Tuning a minibinder against an SgcJ/EcaC family oxidoreductase

The site on this bacterial SgcJ/EcaC family oxidoreductase mixes aromatic and aliphatic side chains with charged ones, spread over helices, strands and loops. Covering a nonpolar group frees it from water, whereas covering a polar group costs energy unless a partner replaces that water. The chemical problem is to decide which kind of side chain belongs where.

The target sequence: MDQDTERDLAAIKRLHDIDMRASKEGDFATLRTLMTADAVVLPPGGRPISGRDEIAAHFVRTKAAMRRFEVLDYVLDFAEVRIAGDYAFEWGEIRGSMRVRPDGRPAHSSYKVMRILQKQSDGEWKVHRTIWNENA

The starting binder, 76 residues long: PPSWRGKGIEDLSDDELQDMLEAMLDVLENGSPKYVFHFYFFLMTNDIDDVLDQVDEKDVDDDVRRRSKKLLRELQ

Predicted complex (target, then binder):
């Protein structure tokens, strides 16, 4: 594995680590910065979310909803990351747990996820396309 | 899966809206885990104002309508 690939994989790992931390903490300002300006988000049970204004509205709605919910756990577990120039393709699993505040019973979820990542001019990687849906 | 999964608020039938509202009440009033993620993603993809408009327009149980409108306004 050459040094350019090692640097790209390290940057993608940083993206994953920031994503998991920010998701657990409800840090939607940080999560928004992890996406490209022209990202498309394809969530379970919803229409595509694309474009700067729609993505901003999406994070506002998610932040509002999280006032009633508490994230108990959030894990990104990518089985494969494949770099092709300034793009990478990855797929894996999202596992999460939430409850209704303050003492709802824990709910658990597992999703399959596929993302396209894009390398930025500063060498950092961002989420360009993301789709996930329920395993069961 | 719940009857409202994969549908936007304007696409729900009377019965599907009734089902969604009952699930919401169970989650928010009782802390039930069953539909937590389905309801969470529903909120992520639908504006509460649009949900309230449909609750006013559709033929749903009067008690469910009253309780649901109270909770939906609190989420705004």
């Amino acid at each position: 594995m050459d040094q350019d690939t090692e640097r790209d994989l390290a940057a993608i790992k940083r993206l994953h680590d920031i994503d998991m931390r920010a998701s657990k903490e409800g840090d939607f300002a940080t999560l928004r910065t992890l996406m490209t300006a022209d990202a498309v988000v394809l969530p379970p049970g919803g229409r595509p979310i694309s474009g700067r204004d729609e993505i901003a509205a999406h994070f506002v709605r998610t932040k509002a909803a999280m006032r009633r919910f508490e994230v108990l756990d959030y894990v990104l577990d990518f089985a494969e990351v494949r770099i092709a120039g300034d793009y990478a393709f990855e797929w894996g699993e999202i596992r999460g747990s939430m409850r209704v505040r303050p003492d709802g019973r824990p709910a658990h979820s597992s999703y399959k996820v596929m993302r396209i990542l894009q390398k930025q001019s500063d060498g950092e990687w961002k989420v360009h396309r993301t789709i996930w849906n329920e395993n069961a | 899966p719940p009857s409202w999964r994969g549908k936007g608020i304007e696409d729900l039938s009377d019965d599907e809206l009734q089902d969604m509202l009952e699930a919401m009440l169970d989650v928010l009033e009782n802390g039930s885990p069953k539909y937590v993620f389905h309801f969470y993603f529903f909120l992520m993809t639908n504006d509460i104002d649009d949900v309230l408009d449909q609750v006013d327009e559709k033929d749903v149980d009067d008690d469910v309508r009253r309780r649901s409108k109270k909770l939906l306004r609190e989420l705004q």

All structures and binding outcomes here come from computation, with no laboratory measurement behind them. Each candidate carries one binder mutation and is compared with the parent sequence, meaning the best design so far. At the start, the binder's second helix provides much of the interface, helped by its first and fourth helices and several loop residues.

The first candidate is Tyr40→Met, in the second helix, where the tyrosine lies against the target's Thr62, Ala65, Met66 and Met98. Checked in silico, it looks like a wash, so the parent sequence stays. Methionine keeps the contacts with both target methionines and trades the other two for Phe69. A flexible nonpolar chain can apparently stand in for the ring and its hydroxyl.

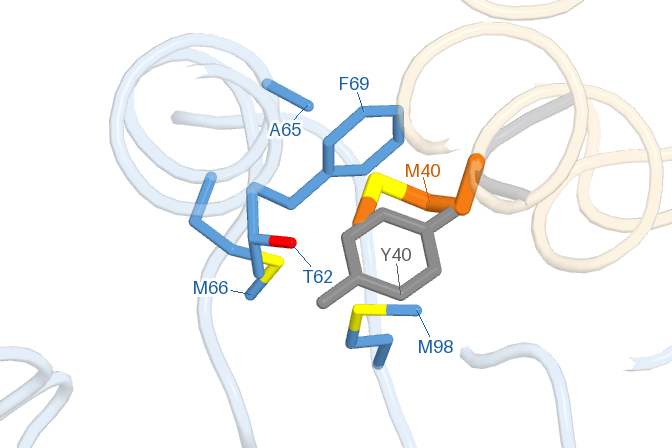
Tyr40→Met near the target's Thr62, Ala65, Met66, Phe69 and Met98, with the old side chain gray, the new one orange and target residues blue. Dashes in these pictures mark polar contacts in a single prediction; some don't hold up in repeat predictions, and the text doesn't count them.

One turn along the helix, Leu43→Phe replaces a leucine that rests on the target's Ala65. The mutation makes predicted binding stronger, and this candidate becomes the parent sequence. The new ring meets the target's Phe69, while the binder's Leu28 also reaches Phe69 and its Phe37 gains the target's Gly96 and Tyr111. This added packing probably outweighs two losses: binder Phe39 leaves Phe69, and binder Asp47 gives up its salt bridge to the target's Arg61.

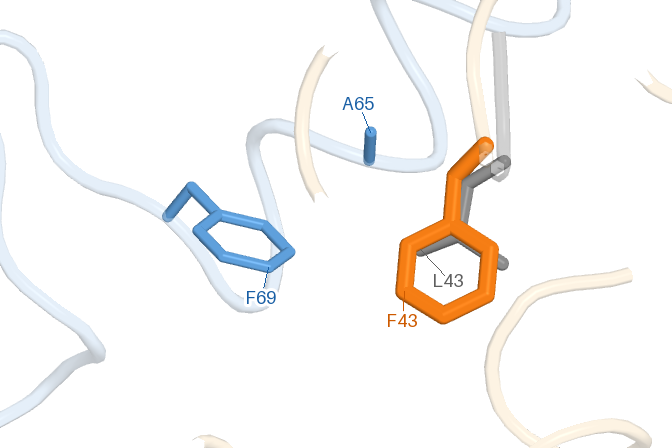
Leu43→Phe beside the target's Ala65 and Phe69.

Phe43→Ile exchanges that ring, with its contact to the target's Phe69, for a branched aliphatic group. The isoleucine form is predicted to grip about as tightly, and phenylalanine stays. Isoleucine only grazes the target's Arg61 and Ala65, but the binder's N-terminal region gains contacts, including a salt bridge from Glu10 to the target's Arg47. These may compensate, so the tie need not mean that the two side chains do the same job.

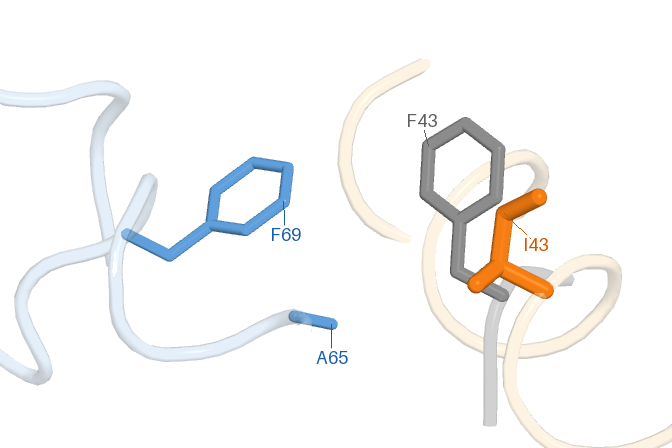
Phe43→Ile beside the target's Ala65 and Phe69.

Phe43→Ser puts a small polar group in place of the same ring on the target's Phe69. Following this mutation, the complex is predicted to be less stable, and the parent sequence stands. Serine hardly reaches the target, and the binder's Leu28 slips off Phe69 too. Although binder Phe39 and Asp47 recover their earlier contacts, the position seems to benefit from nonpolar bulk that serine lacks.

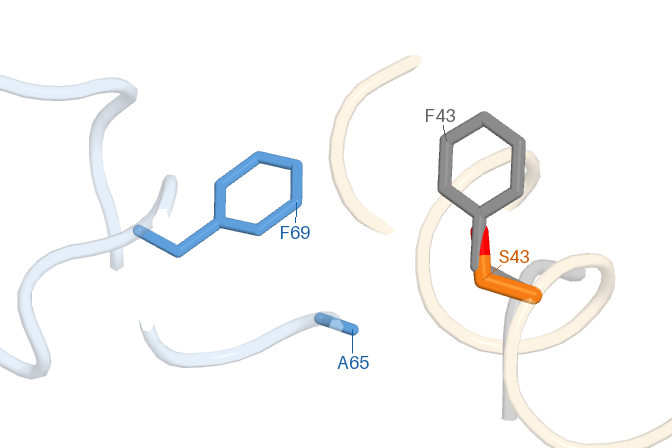
Phe43→Ser beside the target's Ala65 and Phe69.

Phe37→Lys alters a second-helix residue that spreads over the target's Gly96, Ser97, Met98, Ala107, His108, Ser109 and Tyr111. Incorporating lysine is expected to reduce affinity, so it is set aside. Lysine still touches Ser109, forms a hydrogen bond to the His108 backbone and makes a salt bridge with the target's Glu134. These exposed polar interactions probably cannot repay the loss of a broad ring lying across the strands.

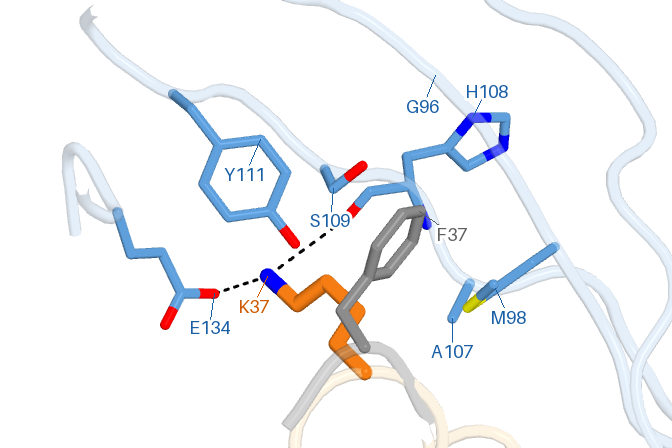
Phe37→Lys among the target's Gly96, Met98, Ala107, His108, Ser109, Tyr111 and Glu134.

Arg5→Glu reverses a charge in an N-terminal loop, where the arginine in the current parent sequence just brushes the target's Ala136. The mutation leaves modelled binding essentially unchanged and is not kept. Glutamate ends up near the like charge of the target's Glu134, but water may screen the repulsion, or the loop may be mobile enough to tolerate it.

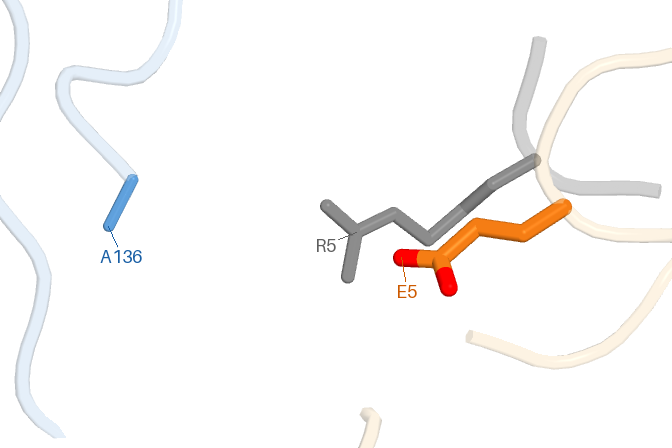
Arg5→Glu near the target's Ala136.

In the first helix, Leu28→Ser replaces a residue that lies against the target's Arg68 and Phe69 and shares a backbone hydrogen bond with Arg68. In silico, this looks like a major downgrade, and leucine remains. Serine forms a hydrogen bond to Arg68 but packs against neither residue. The likely lesson is that leucine's nonpolar cover matters more here than a polar link.

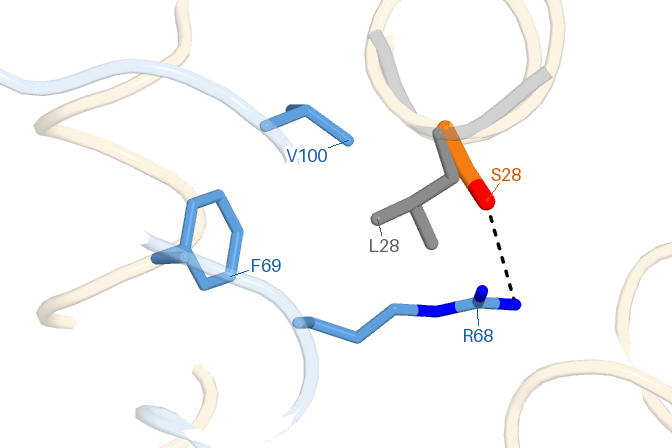
Leu28→Ser near the target's Arg68, Phe69 and Val100.

Glu74→Gln neutralizes a fourth-helix residue that has a salt bridge to the target's Arg68 and a backbone hydrogen bond with its Arg67. It makes predicted binding no different to speak of, so the parent sequence holds. The hydrogen bond survives and the salt bridge goes. That ion pair presumably adds little, as is common where both charges are well solvated.

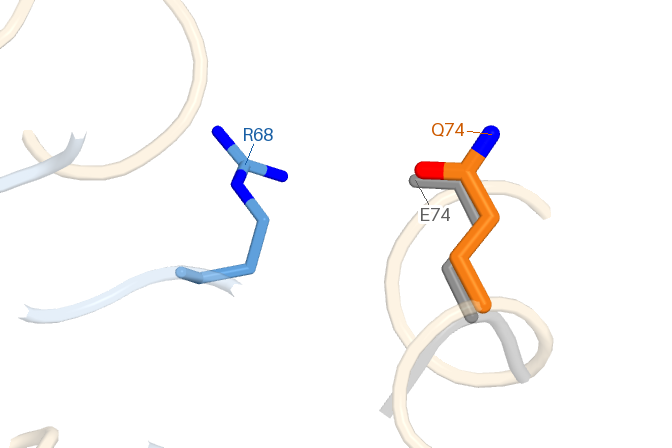
Glu74→Gln near the target's Arg68.

Leu71→Ile moves the branch point of another fourth-helix side chain, one that only skims the target's Arg68. The isoleucine form should grip about as tightly, according to the prediction, and is not adopted. It makes the same glancing contact, with small shifts elsewhere, which suggests that this position bears little of the load.

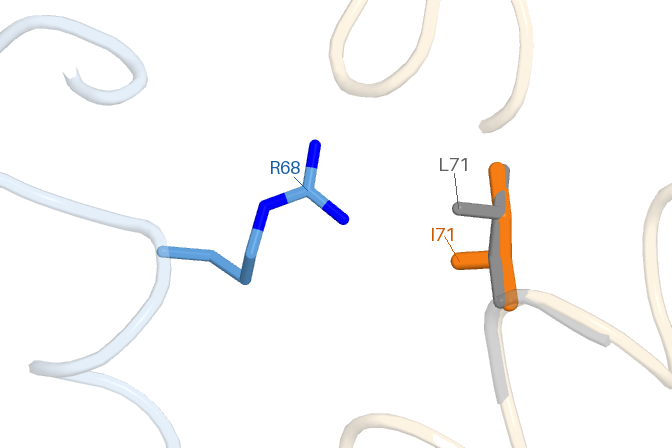
Leu71→Ile near the target's Arg68.

Val36→Gln returns to the second helix, where valine nestles among the target's Phe69, Met98 and Ala107. With this mutation, the modelled complex is far less stable, and valine stays. Glutamine lies along the target's Arg99, Val100 and Ala107 and forms hydrogen bonds to the backbone of Val100 and Arg105. It abandons Phe69 and Met98, however, and binder Gly31 loses its backbone bond to Arg105. The new hydrogen bonds appear to be a poor exchange for filling a hydrophobic recess.

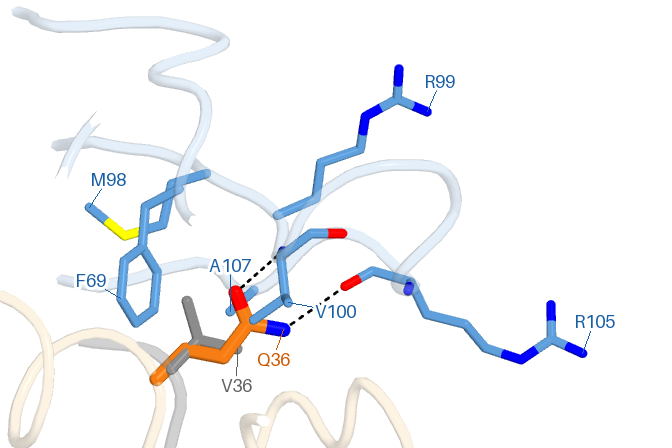
Val36→Gln among the target's Phe69, Met98, Arg99, Val100, Arg105 and Ala107.

Phe37→Met tries an uncharged, flexible chain in place of the ring that spans the target's strands from Gly96 to Tyr111. Incorporating it is predicted to lower affinity, and the parent sequence is retained. Methionine reaches only the target's Met98, Ser109 and Tyr111. Taken with the lysine result, this suggests that being nonpolar is not enough, and that the flat, wide shape of the ring matters.

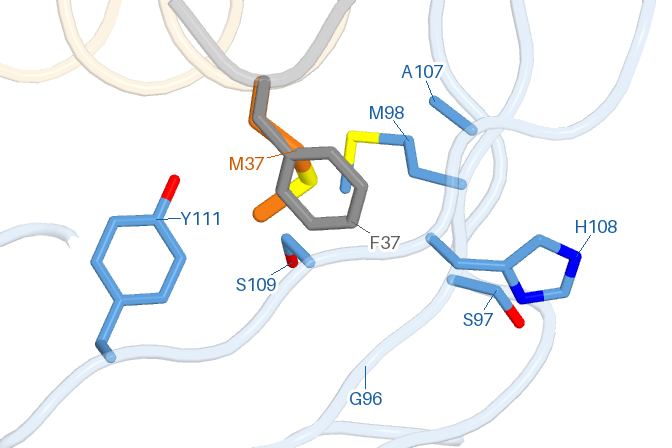
Phe37→Met among the target's Gly96, Ser97, Met98, Ala107, His108, Ser109 and Tyr111.

Leu28→Arg puts a long, charged side chain where leucine covers the target's Arg68 and Phe69. It greatly weakens computed binding and is dropped. Arginine still lies against Arg68, but it brings positive charges together and loses Phe69. Repulsion may contribute, yet neutral serine fares badly too, so the shared cause is more likely the missing hydrophobic contact with Phe69.

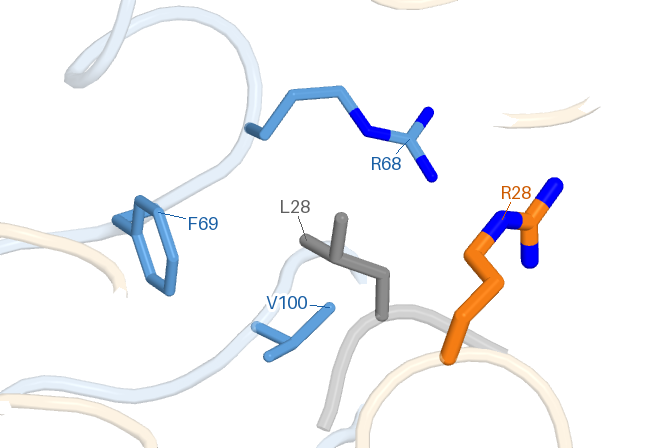
Leu28→Arg near the target's Arg68, Phe69 and Val100.

Leu75→Met changes a fourth-helix residue that leans on the target's Arg68. Checked computationally, it comes out about even, and leucine is kept. Methionine retains Arg68 and adds packing and a backbone hydrogen bond with the target's Ala65, while the binder's Val27 and Leu28 lose touch with Phe69. The gains and losses may simply cancel.

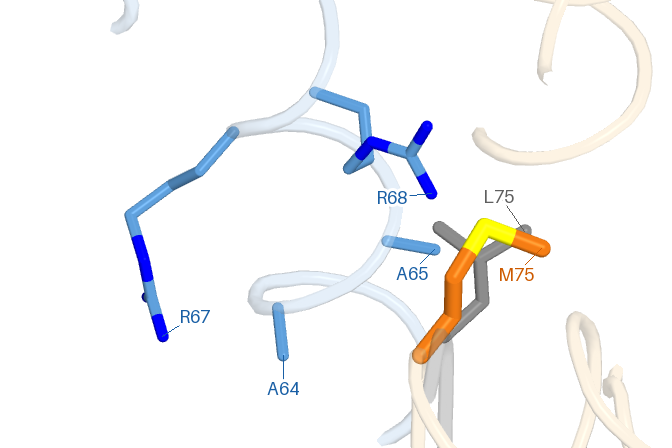
Leu75→Met near the target's Ala64, Ala65, Arg67 and Arg68.

Ser13→Thr adds a methyl group to a loop residue with no lasting target contact. It makes no real difference to predicted binding, and the parent sequence stays. Threonine also remains clear of the target, so the extra carbon presumably has nothing to act on.

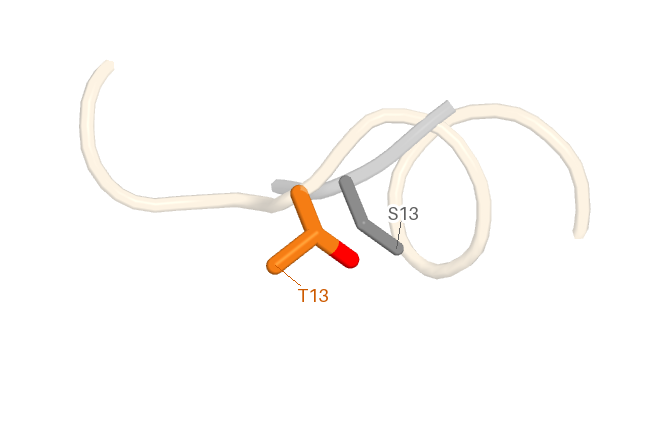
Ser13→Thr, with no target residue close enough to be drawn.

Gly31→Trp installs a large side chain in the loop between the first two helices, where glycine's backbone forms a hydrogen bond with that of the target's Arg105. The tryptophan form is predicted to grip more tightly and becomes the parent sequence. That backbone bond goes, but the indole settles against Val100, Pro102 and Asp103 of the target, covering surface that glycine cannot reach. This is the likely source of the gain, although binder Gly8 and Glu10 also pick up links to the target's Gly45 and Arg47, and a few packing contacts elsewhere fall away.

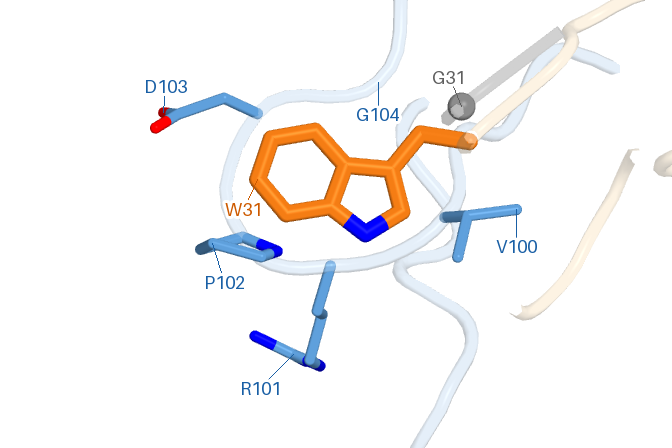
Gly31→Trp beside the target's Val100, Arg101, Pro102, Asp103 and Gly104.

Gln18→Asn shortens a first-helix side chain that has no persistent contact with the target. Afterward, the modelled complex is about equally stable, and the mutation is not carried forward. Asparagine finds no partner either, consistent with a position outside the interface.

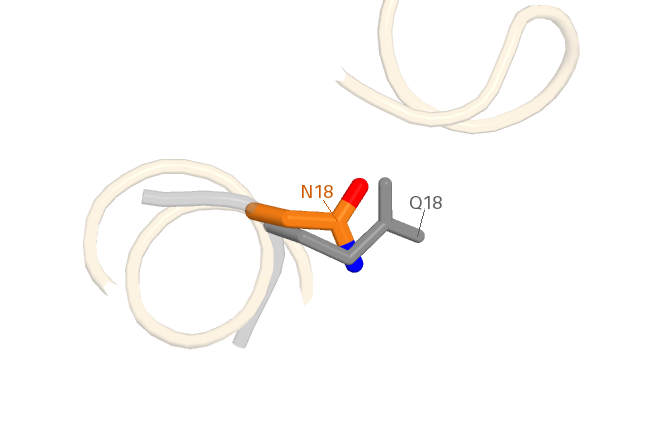
Gln18→Asn, with no target residue close enough to be drawn.

Phe37→Asp substitutes a short acid for the ring, which now rests on the target's Gly96, Ser97, Met98, Ser109 and Tyr111. Incorporating aspartate is expected to cut affinity sharply, so phenylalanine remains. The prediction cannot place this binder reliably, leaving no new contacts to interpret. Plausibly, aspartate removes more packing than lysine or methionine does, while its charge is costly to bury.

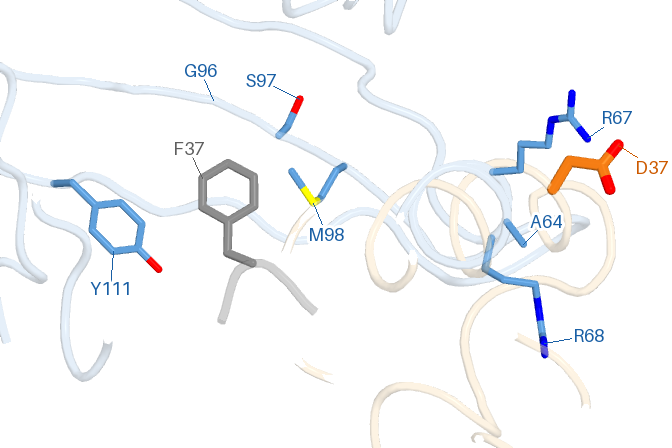
Phe37→Asp laid onto the earlier design's pose, with the target's Ala64, Arg67, Arg68, Gly96, Ser97, Met98 and Tyr111.

Asp59→Lys reverses the charge of a loop residue that makes no regular target contact. It leaves predicted binding about where it was, and the parent sequence is unchanged. Lysine likewise stays away from the target, suggesting that the charge here matters little.

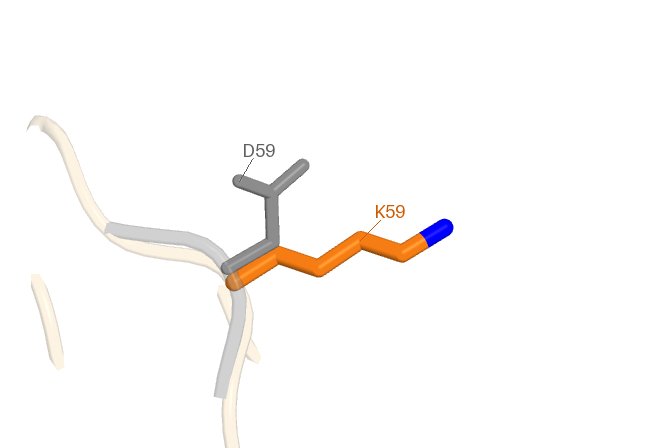
Asp59→Lys, with no target residue close enough to be drawn.

Phe41→Tyr adds a hydroxyl to a second-helix ring that sits against the target's Tyr111 and Trp132. In silico, it looks like a downgrade, and phenylalanine is kept. Tyrosine holds both contacts, adds the target's Pro44 and forms a hydrogen bond to Trp132, so the local contacts do not explain the result. The hydroxyl may be costly to strip of water, or the loss of the binder's Gly8 and Glu10 links to the target may be responsible.

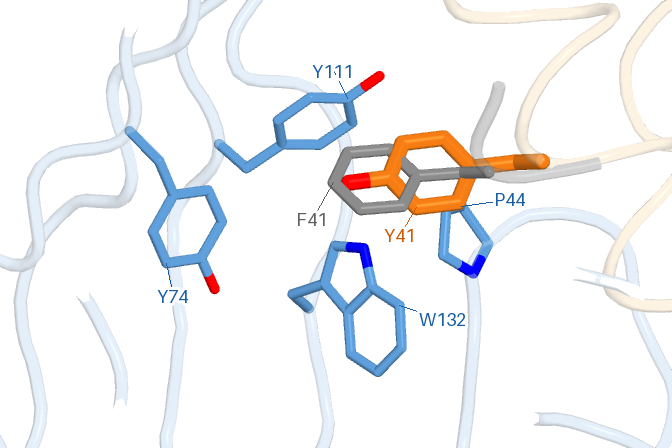
Phe41→Tyr among the target's Pro44, Tyr74, Tyr111 and Trp132.

The best design overall carries Gly31→Trp/Leu43→Phe. It is predicted to bind far better than the starting binder, and its interface is modelled with confidence.

Its sequence: PPSWRGKGIEDLSDDELQDMLEAMLDVLENWSPKYVFHFYFFFMTNDIDDVLDQVDEKDVDDDVRRRSKKLLRELQ

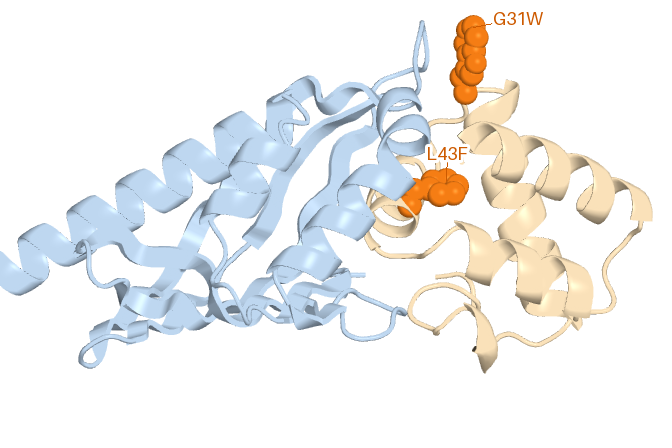
The whole final complex, with the target pale blue, the binder pale orange and the side chains that differ from the start shown as orange spheres.

For this target, the predictions favor a well-fitted nonpolar face. Binder position 28 wants a hydrophobic residue such as leucine against the target's Phe69, and position 36 a compact one such as valine against Phe69 and Met98. Position 37 prefers phenylalanine across the target's strands, and position 41 prefers phenylalanine to tyrosine beside the target's Tyr111 and Trp132. At position 43, phenylalanine does well and isoleucine comes close, while position 40 accepts tyrosine or methionine. Tryptophan at position 31 extends the interface onto the target's loop around Pro102.

The predictions argue against polar or charged side chains at binder positions 28, 36 and 37, even when they offer hydrogen bonds or a salt bridge, and against serine at 43. The substitutions tried at binder positions 5, 13, 18, 59, 71, 74 and 75 matter little. What the predictions favor is preserving the hydrophobic center and adding nonpolar contact along its edges.